# Antibody edits against PTS lactose/cellobiose transporter subunit IIA

A lone tryptophan stands out on the helical surface of the target, PTS lactose/cellobiose transporter subunit IIA, and both chains of an antibody Fv gather around it. All structures and binding outcomes described here are computed by a predictive model, not measured.

Target sequence: MSNNEYLTSISMKIIWHSGNARTKANKALDELAEHKFDRAKELMEEARNEIILAHQAQTKIIQEEASGEHYEPSLLFSHAQDTLMTIMSELNITEKLIMLFETLENKR

Starting antibody: VH: QVQLQESGPGLVKPSQTLSLTCSFSGFSISNFDSLSGWIRQPSGKGLEWLAHIFALGLIFYNPSLKSRLTISKDTSKNQVSLKITSVTAADTAVYFCAHHDFLDAERTYWGQGTLVTVSS VL: DIQMTQSTSSLSASVGDRVTITCRASQSISNHLNWYQQKPGKAVKLLIYYASSLASGVPSRFSGSGSGTDYTLTISSLQQEDFATYFCQQLGFKSSTFGQGTKLEIK

Predicted complex (target, then binder):
Amino acid sequence: MSNNEYLTSISMKIIWHSGNARTKANKALDELAEHKFDRAKELMEEARNEIILAHQAQTKIIQEEASGEHYEPSLLFSHAQDTLMTIMSELNITEKLIMLFETLENKR
Amino acid sequence: QVQLQESGPGLVKPSQTLSLTCSFSGFSISNFDSLSGWIRQPSGKGLEWLAHIFALGLIFYNPSLKSRLTISKDTSKNQVSLKITSVTAADTAVYFCAHHDFLDAERTYWGQGTLVTVSS
Amino acid sequence: DIQMTQSTSSLSASVGDRVTITCRASQSISNHLNWYQQKPGKAVKLLIYYASSLASGVPSRFSGSGSGTDYTLTISSLQQEDFATYFCQQLGFKSSTFGQGTKLEIK
Repeated sequence: MSNNEYLTSISMKIIWHSGNARTKANKALDELAEHKFDRAKELMEEARNEIILAHQAQTKIIQEEASGEHYEPSLLFSHAQDTLMTIMSELNITEKLIMLFETLENKR
Repeated sequence: QVQLQESGPGLVKPSQTLSLTCSFSGFSISNFDSLSGWIRQPSGKGLEWLAHIFALGLIFYNPSLKSRLTISKDTSKNQVSLKITSVTAADTAVYFCAHHDFLDAERTYWGQGTLVTVSS
Repeated sequence: DIQMTQSTSSLSASVGDRVTITCRASQSISNHLNWYQQKPGKAVKLLIYYASSLASGVPSRFSGSGSGTDYTLTISSLQQEDFATYFCQQLGFKSSTFGQGTKLEIK
């Protein structure tokens, strides 16, 4: 596999795992709306596991470049990194919403 | 509204090439965050995954059939196609196309299927 | 290469019964598992995605559970319209595989 084909494959893998994480986070919000806090927290744990896989793929490319491997610039890889970072932010916010709503429920 | 429609020959003779096309409406196959693919089901049997293609052209095939399969896309026509070479009676099945969105996995869509019979 | 096994090919039950259908993966699939319902002459219908998430429009009597290699579809109170064949699917980045299917017959 050429370096361009390899970088394309890694980029799509990052997007794939990031998307899986987002799907779980969105479902966690659905469970939160039904006051199923434990279920929402379980879904967020699954979402974080997907993010770990996406981040590992990204880290592998960064480490290879630091070790001297050369990759041509890729707009697709940049898109993949942006997708990962924005979805990590979505997960962070979702986790805070779960905590906030659970706190409000307990004060009632 | 999202629709997937398979189009195929209905009847194919042994040793010929089977060609199938899936036409999409309600969304674009050029979406970076998705894949489309083909699944088949012989009469009275289970579902068998054949191939999938990502919006940017990354392709994976079922290893047991890889030498006979070609999947492709035509973004200008919003279509995904499959060719199976050297068909036999074992290739008689209902063929489905499907689509999966990475960012919203509930957005998983299937066509209605098209029957292809391989017979002399 | 990941294989999905549904050990029960046919299952008979009565309306109102609790039904479970099991799917086992040959290796851990990290909840990348869908459940589908197929009726003769009808489109394949997504019931459960990502192992446990209920698809829109699917009755709440359907649920999915499991992790790692072992996954279960449950129908809490079987209805007449639930007569169908049920498939699990592992949808991976490089490939996809389906269980053999479980035909649910109503007594």

HC and LC mark residues of the heavy and light chains, and residues without a chain label belong to the target. Numbering is sequential along each chain and follows no antibody scheme.

At the start, Trp16 is surrounded by HC Leu35, HC His100, HC Phe102, LC Leu91 and LC Phe93. The heavy chain also covers Met12, Ile15, Leu76 and His79, while the light chain reaches a more polar area around Asn20, Lys24 and Glu50. Each mutant is made from, and compared with, the best design so far, called the parent sequence.

## LC H32K

LC H32K is expected to hurt binding. In CDR-L1, LC His32 rests against Asn20 and hydrogen bonds to both Asn20 and Glu50. Lysine could in principle pair with the glutamate, but its flexible chain may replace the ring poorly. The mutant has no reliable predicted placement, so this remains an inference.

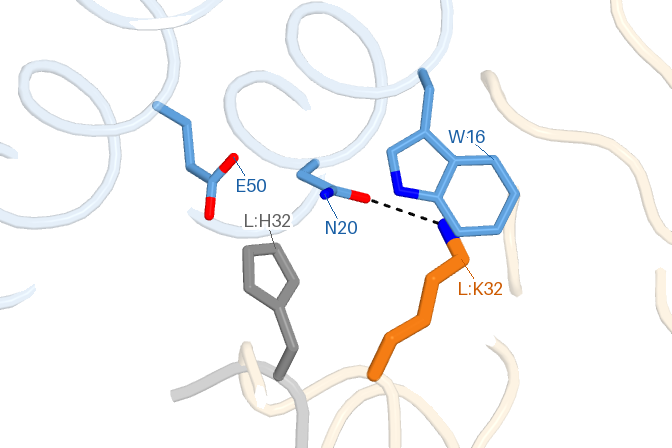
LC H32K, with the old side chain in gray, the new one in orange, and target Trp16, Asn20 and Glu50 in blue. Each close-up shows one of several predicted models, with close polar atoms joined by dashes; the discussion ignores those that don't recur across predictions.

## HC F102L + LC H32Y

With HC F102L + LC H32Y, the antibody is far more likely to bind, by the model. In CDR-H3, HC Leu102 keeps the phenylalanine's contacts with Ile15 and Trp16 but releases Met12. LC Tyr32 gives up the hydrogen bonds to Asn20 and Glu50 and lies against Trp16.

Elsewhere, HC Phe32 gains Leu75, while HC His100 leaves Trp16 and LC Asn31 loses its bond to Glu46. A better nonpolar fit around the tryptophan may outweigh these losses, although this mutant cannot separate the two edits. Both are carried forward.

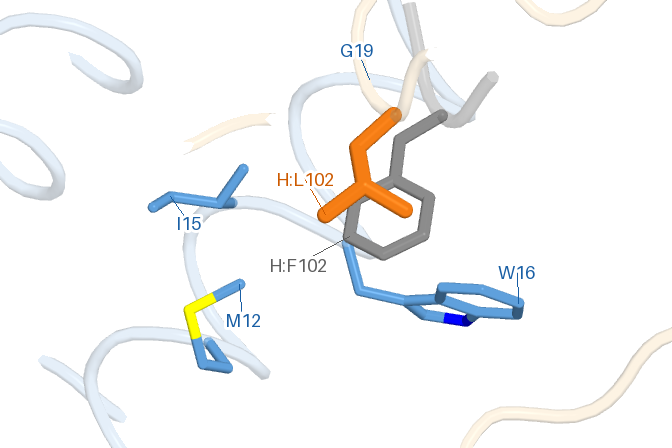
HC F102L with target Met12, Ile15, Trp16 and Gly19.

## HC L102F

The reversion HC L102F is expected to hurt greatly. Where the leucine sits against Ile15 and Trp16, restoring phenylalanine leaves the model unable to place the antibody with confidence. Since LC Tyr32 remains, the leucine itself matters in this background, perhaps because a larger, rigid ring crowds the space beside Trp16.

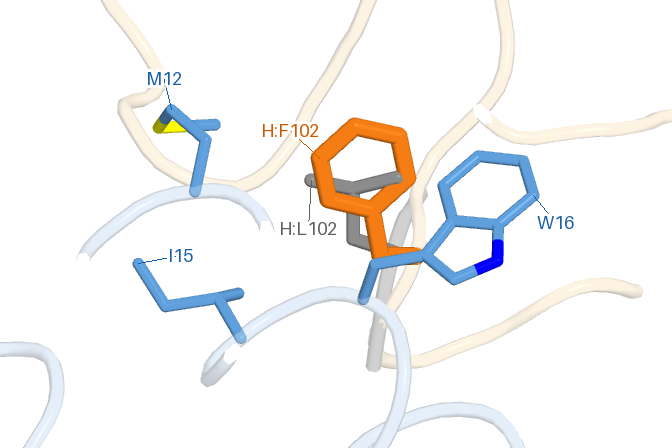
HC L102F with target Met12, Ile15 and Trp16.

## LC F93E

LC F93E makes binding less likely, by the model. The CDR-L3 phenylalanine covers Met12, Lys13 and Trp16, whereas glutamate contacts Ser9 and forms a salt bridge with Lys13. The antibody shifts, and HC Leu58 leaves Ser9 and Met12. The new charge pair apparently does not repay the lost hydrophobic cover.

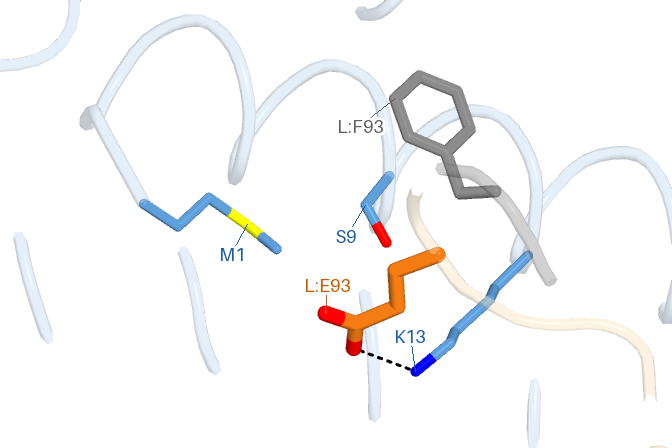
LC F93E with target Met1, Ser9 and Lys13, the old binder overlaid on the new pose.

## HC F32I + HC D33I

The mutant HC F32I + HC D33I is much less likely to bind, by the model. In the parent sequence, these CDR-H1 residues share His79: HC Phe32 spans Leu75, Leu76 and His79, and HC Asp33 hydrogen bonds to the histidine. The mutant yields no trustworthy pose. Isoleucines offer neither a ring nor a side-chain hydrogen bond, and either loss could contribute.

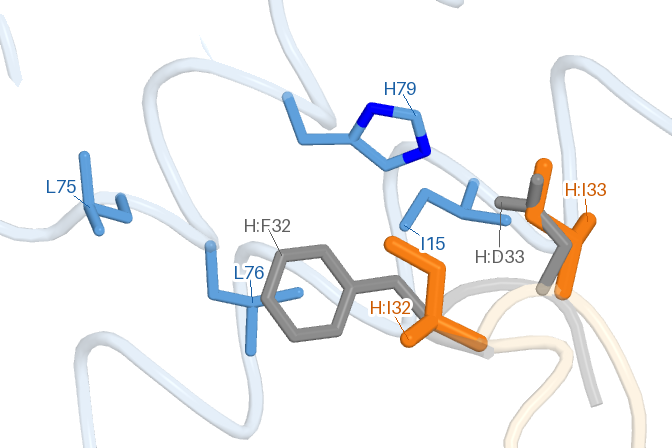
HC F32I + HC D33I with target Ile15, Leu75, Leu76 and His79.

## LC G92E

LC G92E is expected to hurt. This CDR-L3 glycine only grazes Trp16, and glutamate makes similarly faint contact with Ser9 and Lys13. The antibody moves, however, taking HC Phe32 off Leu75 and Leu76 despite new heavy-chain packing elsewhere. The loop may need glycine's small size or backbone freedom.

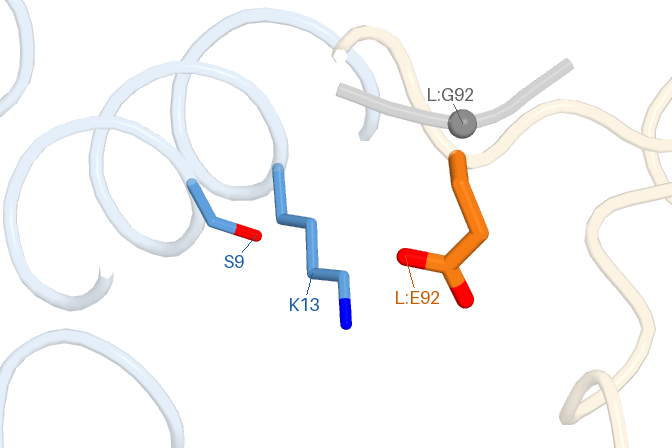
LC G92E with target Ser9 and Lys13, the old binder overlaid on the new pose.

## HC F32R + HC D104Y

By the model, HC F32R + HC D104Y leaves the antibody far less likely to bind. HC Arg32 hydrogen bonds to His79 but abandons Leu75 and Leu76. HC Tyr104 leans on Arg22, where the aspartate only brushes Thr23. A charged group plausibly suits the leucine patch poorly, although neither edit is tested alone.

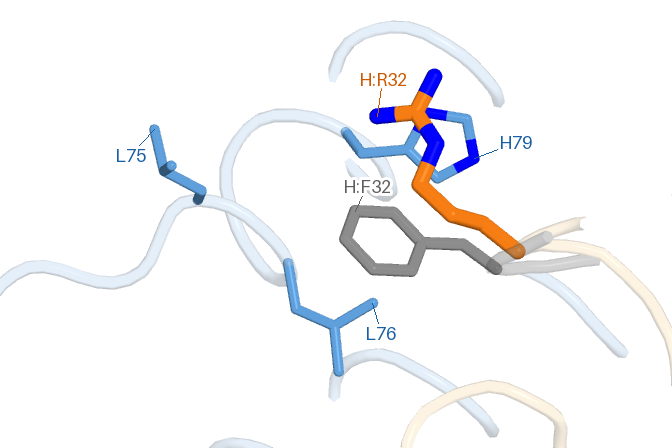
HC F32R with target Leu75, Leu76 and His79.

## HC L56V + LC L54A

Together, HC L56V + LC L54A are expected to hurt. In CDR-H2, HC Val56 retains Leu76 and adds Met12, while the CDR-L2 alanine loses a marginal contact with Lys27. These local changes explain little. The cost may lie in CDR-H1, where HC Phe32 leaves both target leucines and HC Asp33 no longer packs against His79.

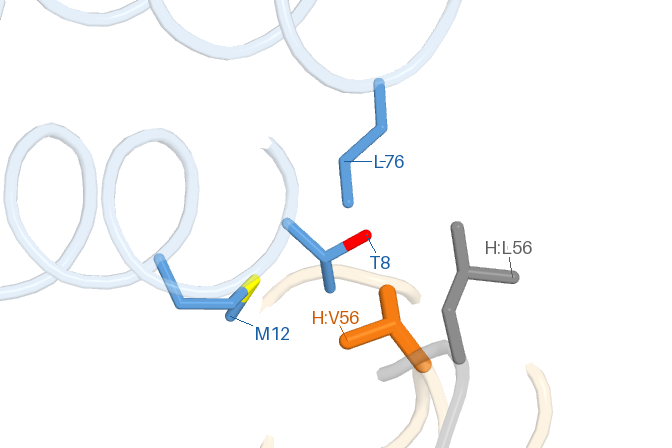
HC L56V with target Thr8, Met12 and Leu76.

## HC F32L + LC G92D

Binding is less likely, by the model, with HC F32L + LC G92D. HC Leu32 keeps His79 but reaches neither Leu75 nor Leu76, and LC Asp92 finds no stable partner in place of glycine's faint contact with Trp16. HC Leu103 also loses Thr83. Reduced heavy-chain packing is a reasonable explanation, but either edit could be responsible.

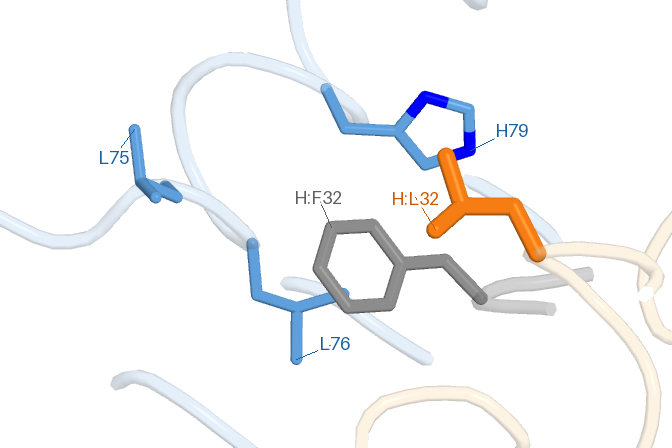
HC F32L with target Leu75, Leu76 and His79.

## HC D104T + LC G92W

The pair HC D104T + LC G92W is expected to hurt. Both positions stay peripheral: HC Thr104 skims Arg22 as well as Thr23, and LC Trp92 grazes Met12 instead of Trp16. The antibody shifts, separating HC Phe32 from the leucine patch and HC Phe54 from Met12. Bulk in place of glycine may drive the movement, though it is not isolated here.

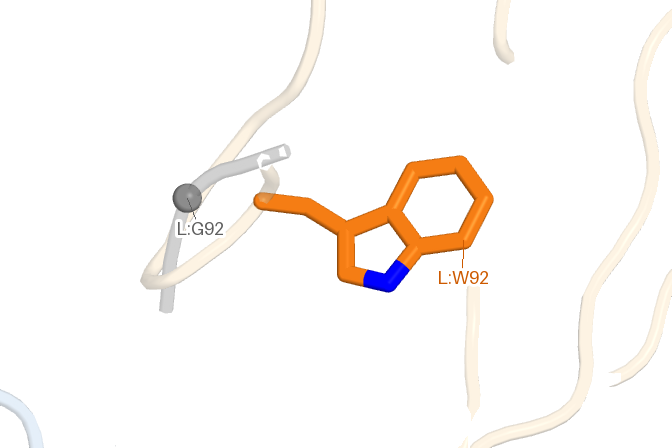
LC G92W, the old binder overlaid on the new pose, with no target residue near enough to draw.

## HC L58D

HC L58D leaves the antibody about as likely to bind, by the model. The CDR-H2 leucine lies against Ser9 and Met12, whereas aspartate hydrogen bonds to Thr8. In the shifted pose, HC Phe32 loses both target leucines, but HC Phe54 gains Thr8, HC Leu56 gains Leu75 and HC Phe60 gains Glu5. Gains and losses seem to balance, and the edit is not kept.

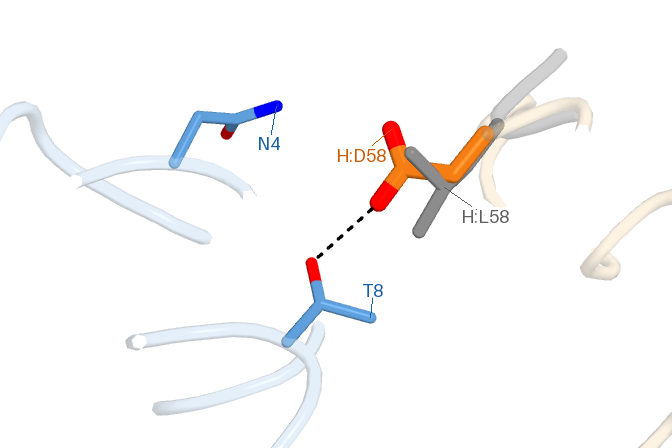
HC L58D with target Asn4 and Thr8, the old binder overlaid on the new pose.

## HC F32L

On its own, HC F32L is expected to hurt. Leucine holds Leu76 and His79 but falls short of Leu75, and HC Leu103 again loses Thr83. Hydrophobic character alone appears insufficient here, and the broad phenylalanine ring probably spans the patch better.

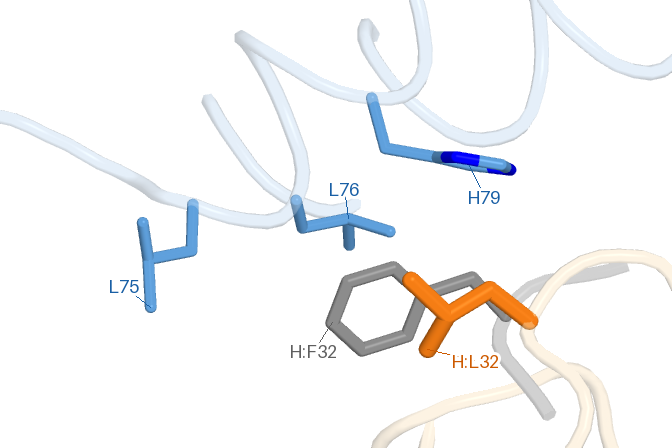
HC F32L with target Leu75, Leu76 and His79.

## HC D33T

The HC D33T mutant is less likely to bind, by the model. Aspartate both touches and hydrogen bonds to His79, while threonine makes no lasting target contact. Neighbouring HC Phe32 also slips off Leu75 and Leu76, suggesting that the aspartate helps hold CDR-H1 in place.

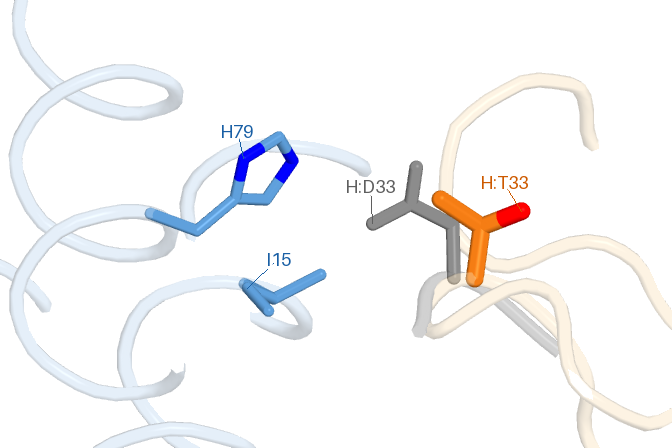
HC D33T with target Ile15 and His79.

## HC L56T + LC G92I

HC L56T + LC G92I is expected to hurt binding. The smaller, more polar HC Thr56 loses Leu76, and LC Ile92 trades a glancing contact with Trp16 for one with Ser9. The antibody moves, drawing HC Leu58 away from Ser9 and Met12. The rearrangement resembles that with LC G92E, which hints at the glycine's role without excluding the heavy-chain edit.

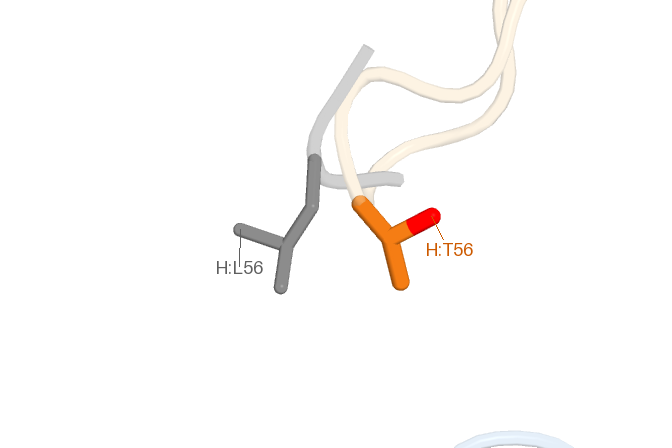
HC L56T, the old binder overlaid on the new pose, with no target residue near enough to draw.

## HC A55N

By the model, HC A55N lowers the likelihood of binding. The CDR-H2 alanine lightly touches Thr8, Met12 and Leu76. Asparagine keeps none of these contacts, while HC Leu56 loses Leu76 and HC Phe32 loses Leu75. A larger, polar side chain may fit poorly against this mostly nonpolar surface.

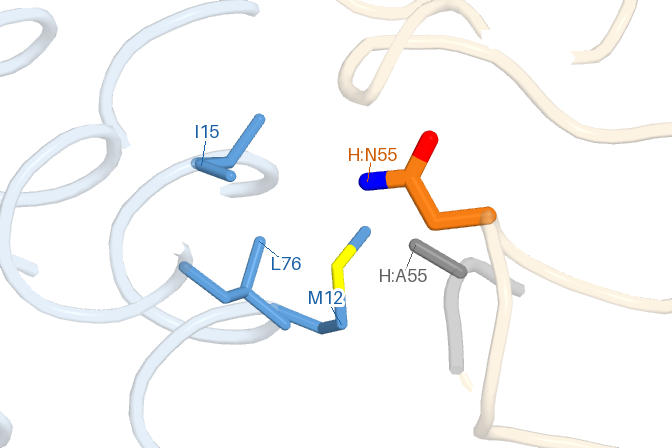
HC A55N with target Met12, Ile15 and Leu76.

## LC L91N

LC L91N is expected to make little difference. The CDR-L3 leucine presses against Trp16, which asparagine scarcely reaches. As the antibody shifts, HC Phe32 leaves the leucine patch and HC Phe54 trades Met12 for Leu76, while HC Phe60 and HC Leu102 pick up Met12. This repacking may compensate, and the parent sequence stays unchanged.

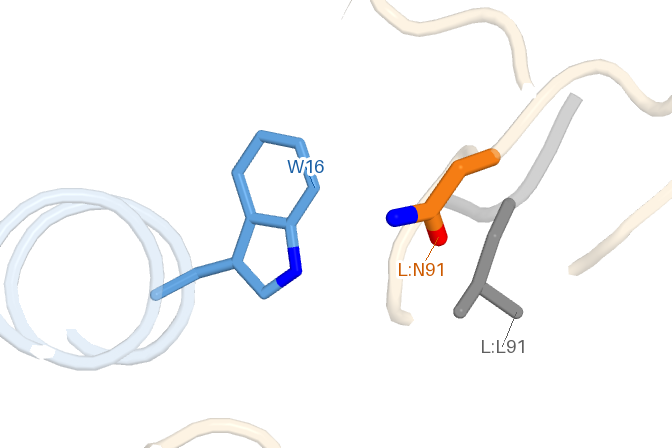
LC L91N with target Trp16, the old binder overlaid on the new pose.

## HC D33R

HC D33R makes the antibody far less likely to bind, by the model. The hydrogen bond to His79 disappears, and the new positive charge sits close to Arg22. HC Phe32 also loses Leu75 and Leu76. Charge repulsion may explain why arginine fares worse than threonine here.

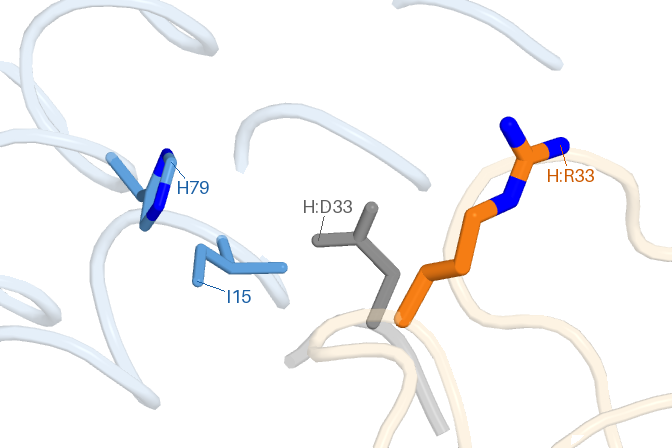
HC D33R with target Ile15 and His79.

## HC A105R

HC A105R is expected to help. The CDR-H3 alanine meets only Thr23, through packing and a backbone hydrogen bond. Arginine instead stretches along Gly19, Asn20 and Thr23, hydrogen bonding to Asn20 and the backbone of Trp16. The absence of a side chain at Gly19 probably gives it room to reach the helix backbone.

Elsewhere, HC Ala55 settles against Leu76, HC Leu103 gains Ile15, and LC Ser52 forms a backbone hydrogen bond with Lys27. The edit is kept.

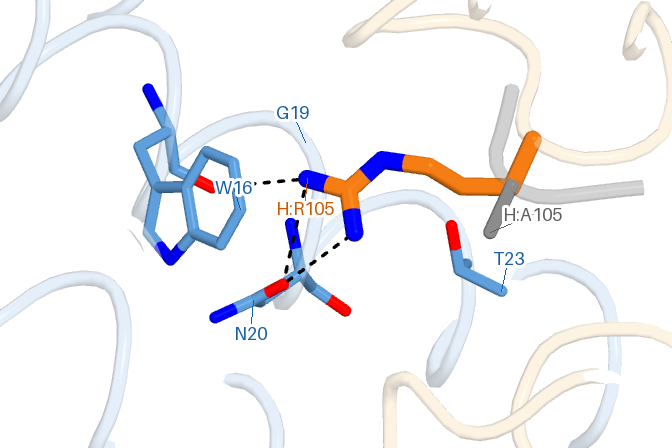
HC A105R with target Trp16, Gly19, Asn20 and Thr23.

## The final design and what the target favors

The best design overall carries HC F102L + HC A105R + LC H32Y. By the model, it is far more likely to bind than the starting antibody, and its interface is predicted with confidence.

Final antibody: VH: QVQLQESGPGLVKPSQTLSLTCSFSGFSISNFDSLSGWIRQPSGKGLEWLAHIFALGLIFYNPSLKSRLTISKDTSKNQVSLKITSVTAADTAVYFCAHHDLLDRERTYWGQGTLVTVSS VL: DIQMTQSTSSLSASVGDRVTITCRASQSISNYLNWYQQKPGKAVKLLIYYASSLASGVPSRFSGSGSGTDYTLTISSLQQEDFATYFCQQLGFKSSTFGQGTKLEIK

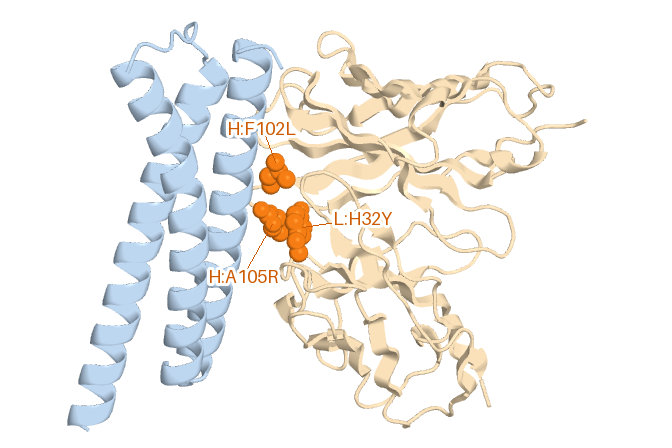
The final complex, with the target in pale blue, the binder in pale orange and the side chains that differ from the start as orange spheres.

The predictions favor a nonpolar enclosure of Met12, Ile15 and Trp16, with leucine at HC 102 and phenylalanine at LC 93. HC Phe54 and LC Tyr32 join this enclosure, though their separate contributions are untested. At Leu75, Leu76 and His79, the preference is for an aromatic ring at HC 32 beside a hydrogen-bonding aspartate at HC 33. Along Gly19, Asn20 and Thr23, it is for a long hydrogen-bond donor, arginine, at HC 105.

The predictions also favor keeping HC Ala55 and LC Gly92 small and, less certainly, retaining HC Leu56. HC 58 and LC 91 tolerate the polar replacements tried, without benefit. The edits to avoid are phenylalanine at HC 102, positive charge near Arg22, lysine at LC 32, and any of the tested exchanges of the rings at HC 32 or LC 93 for aliphatic or charged side chains.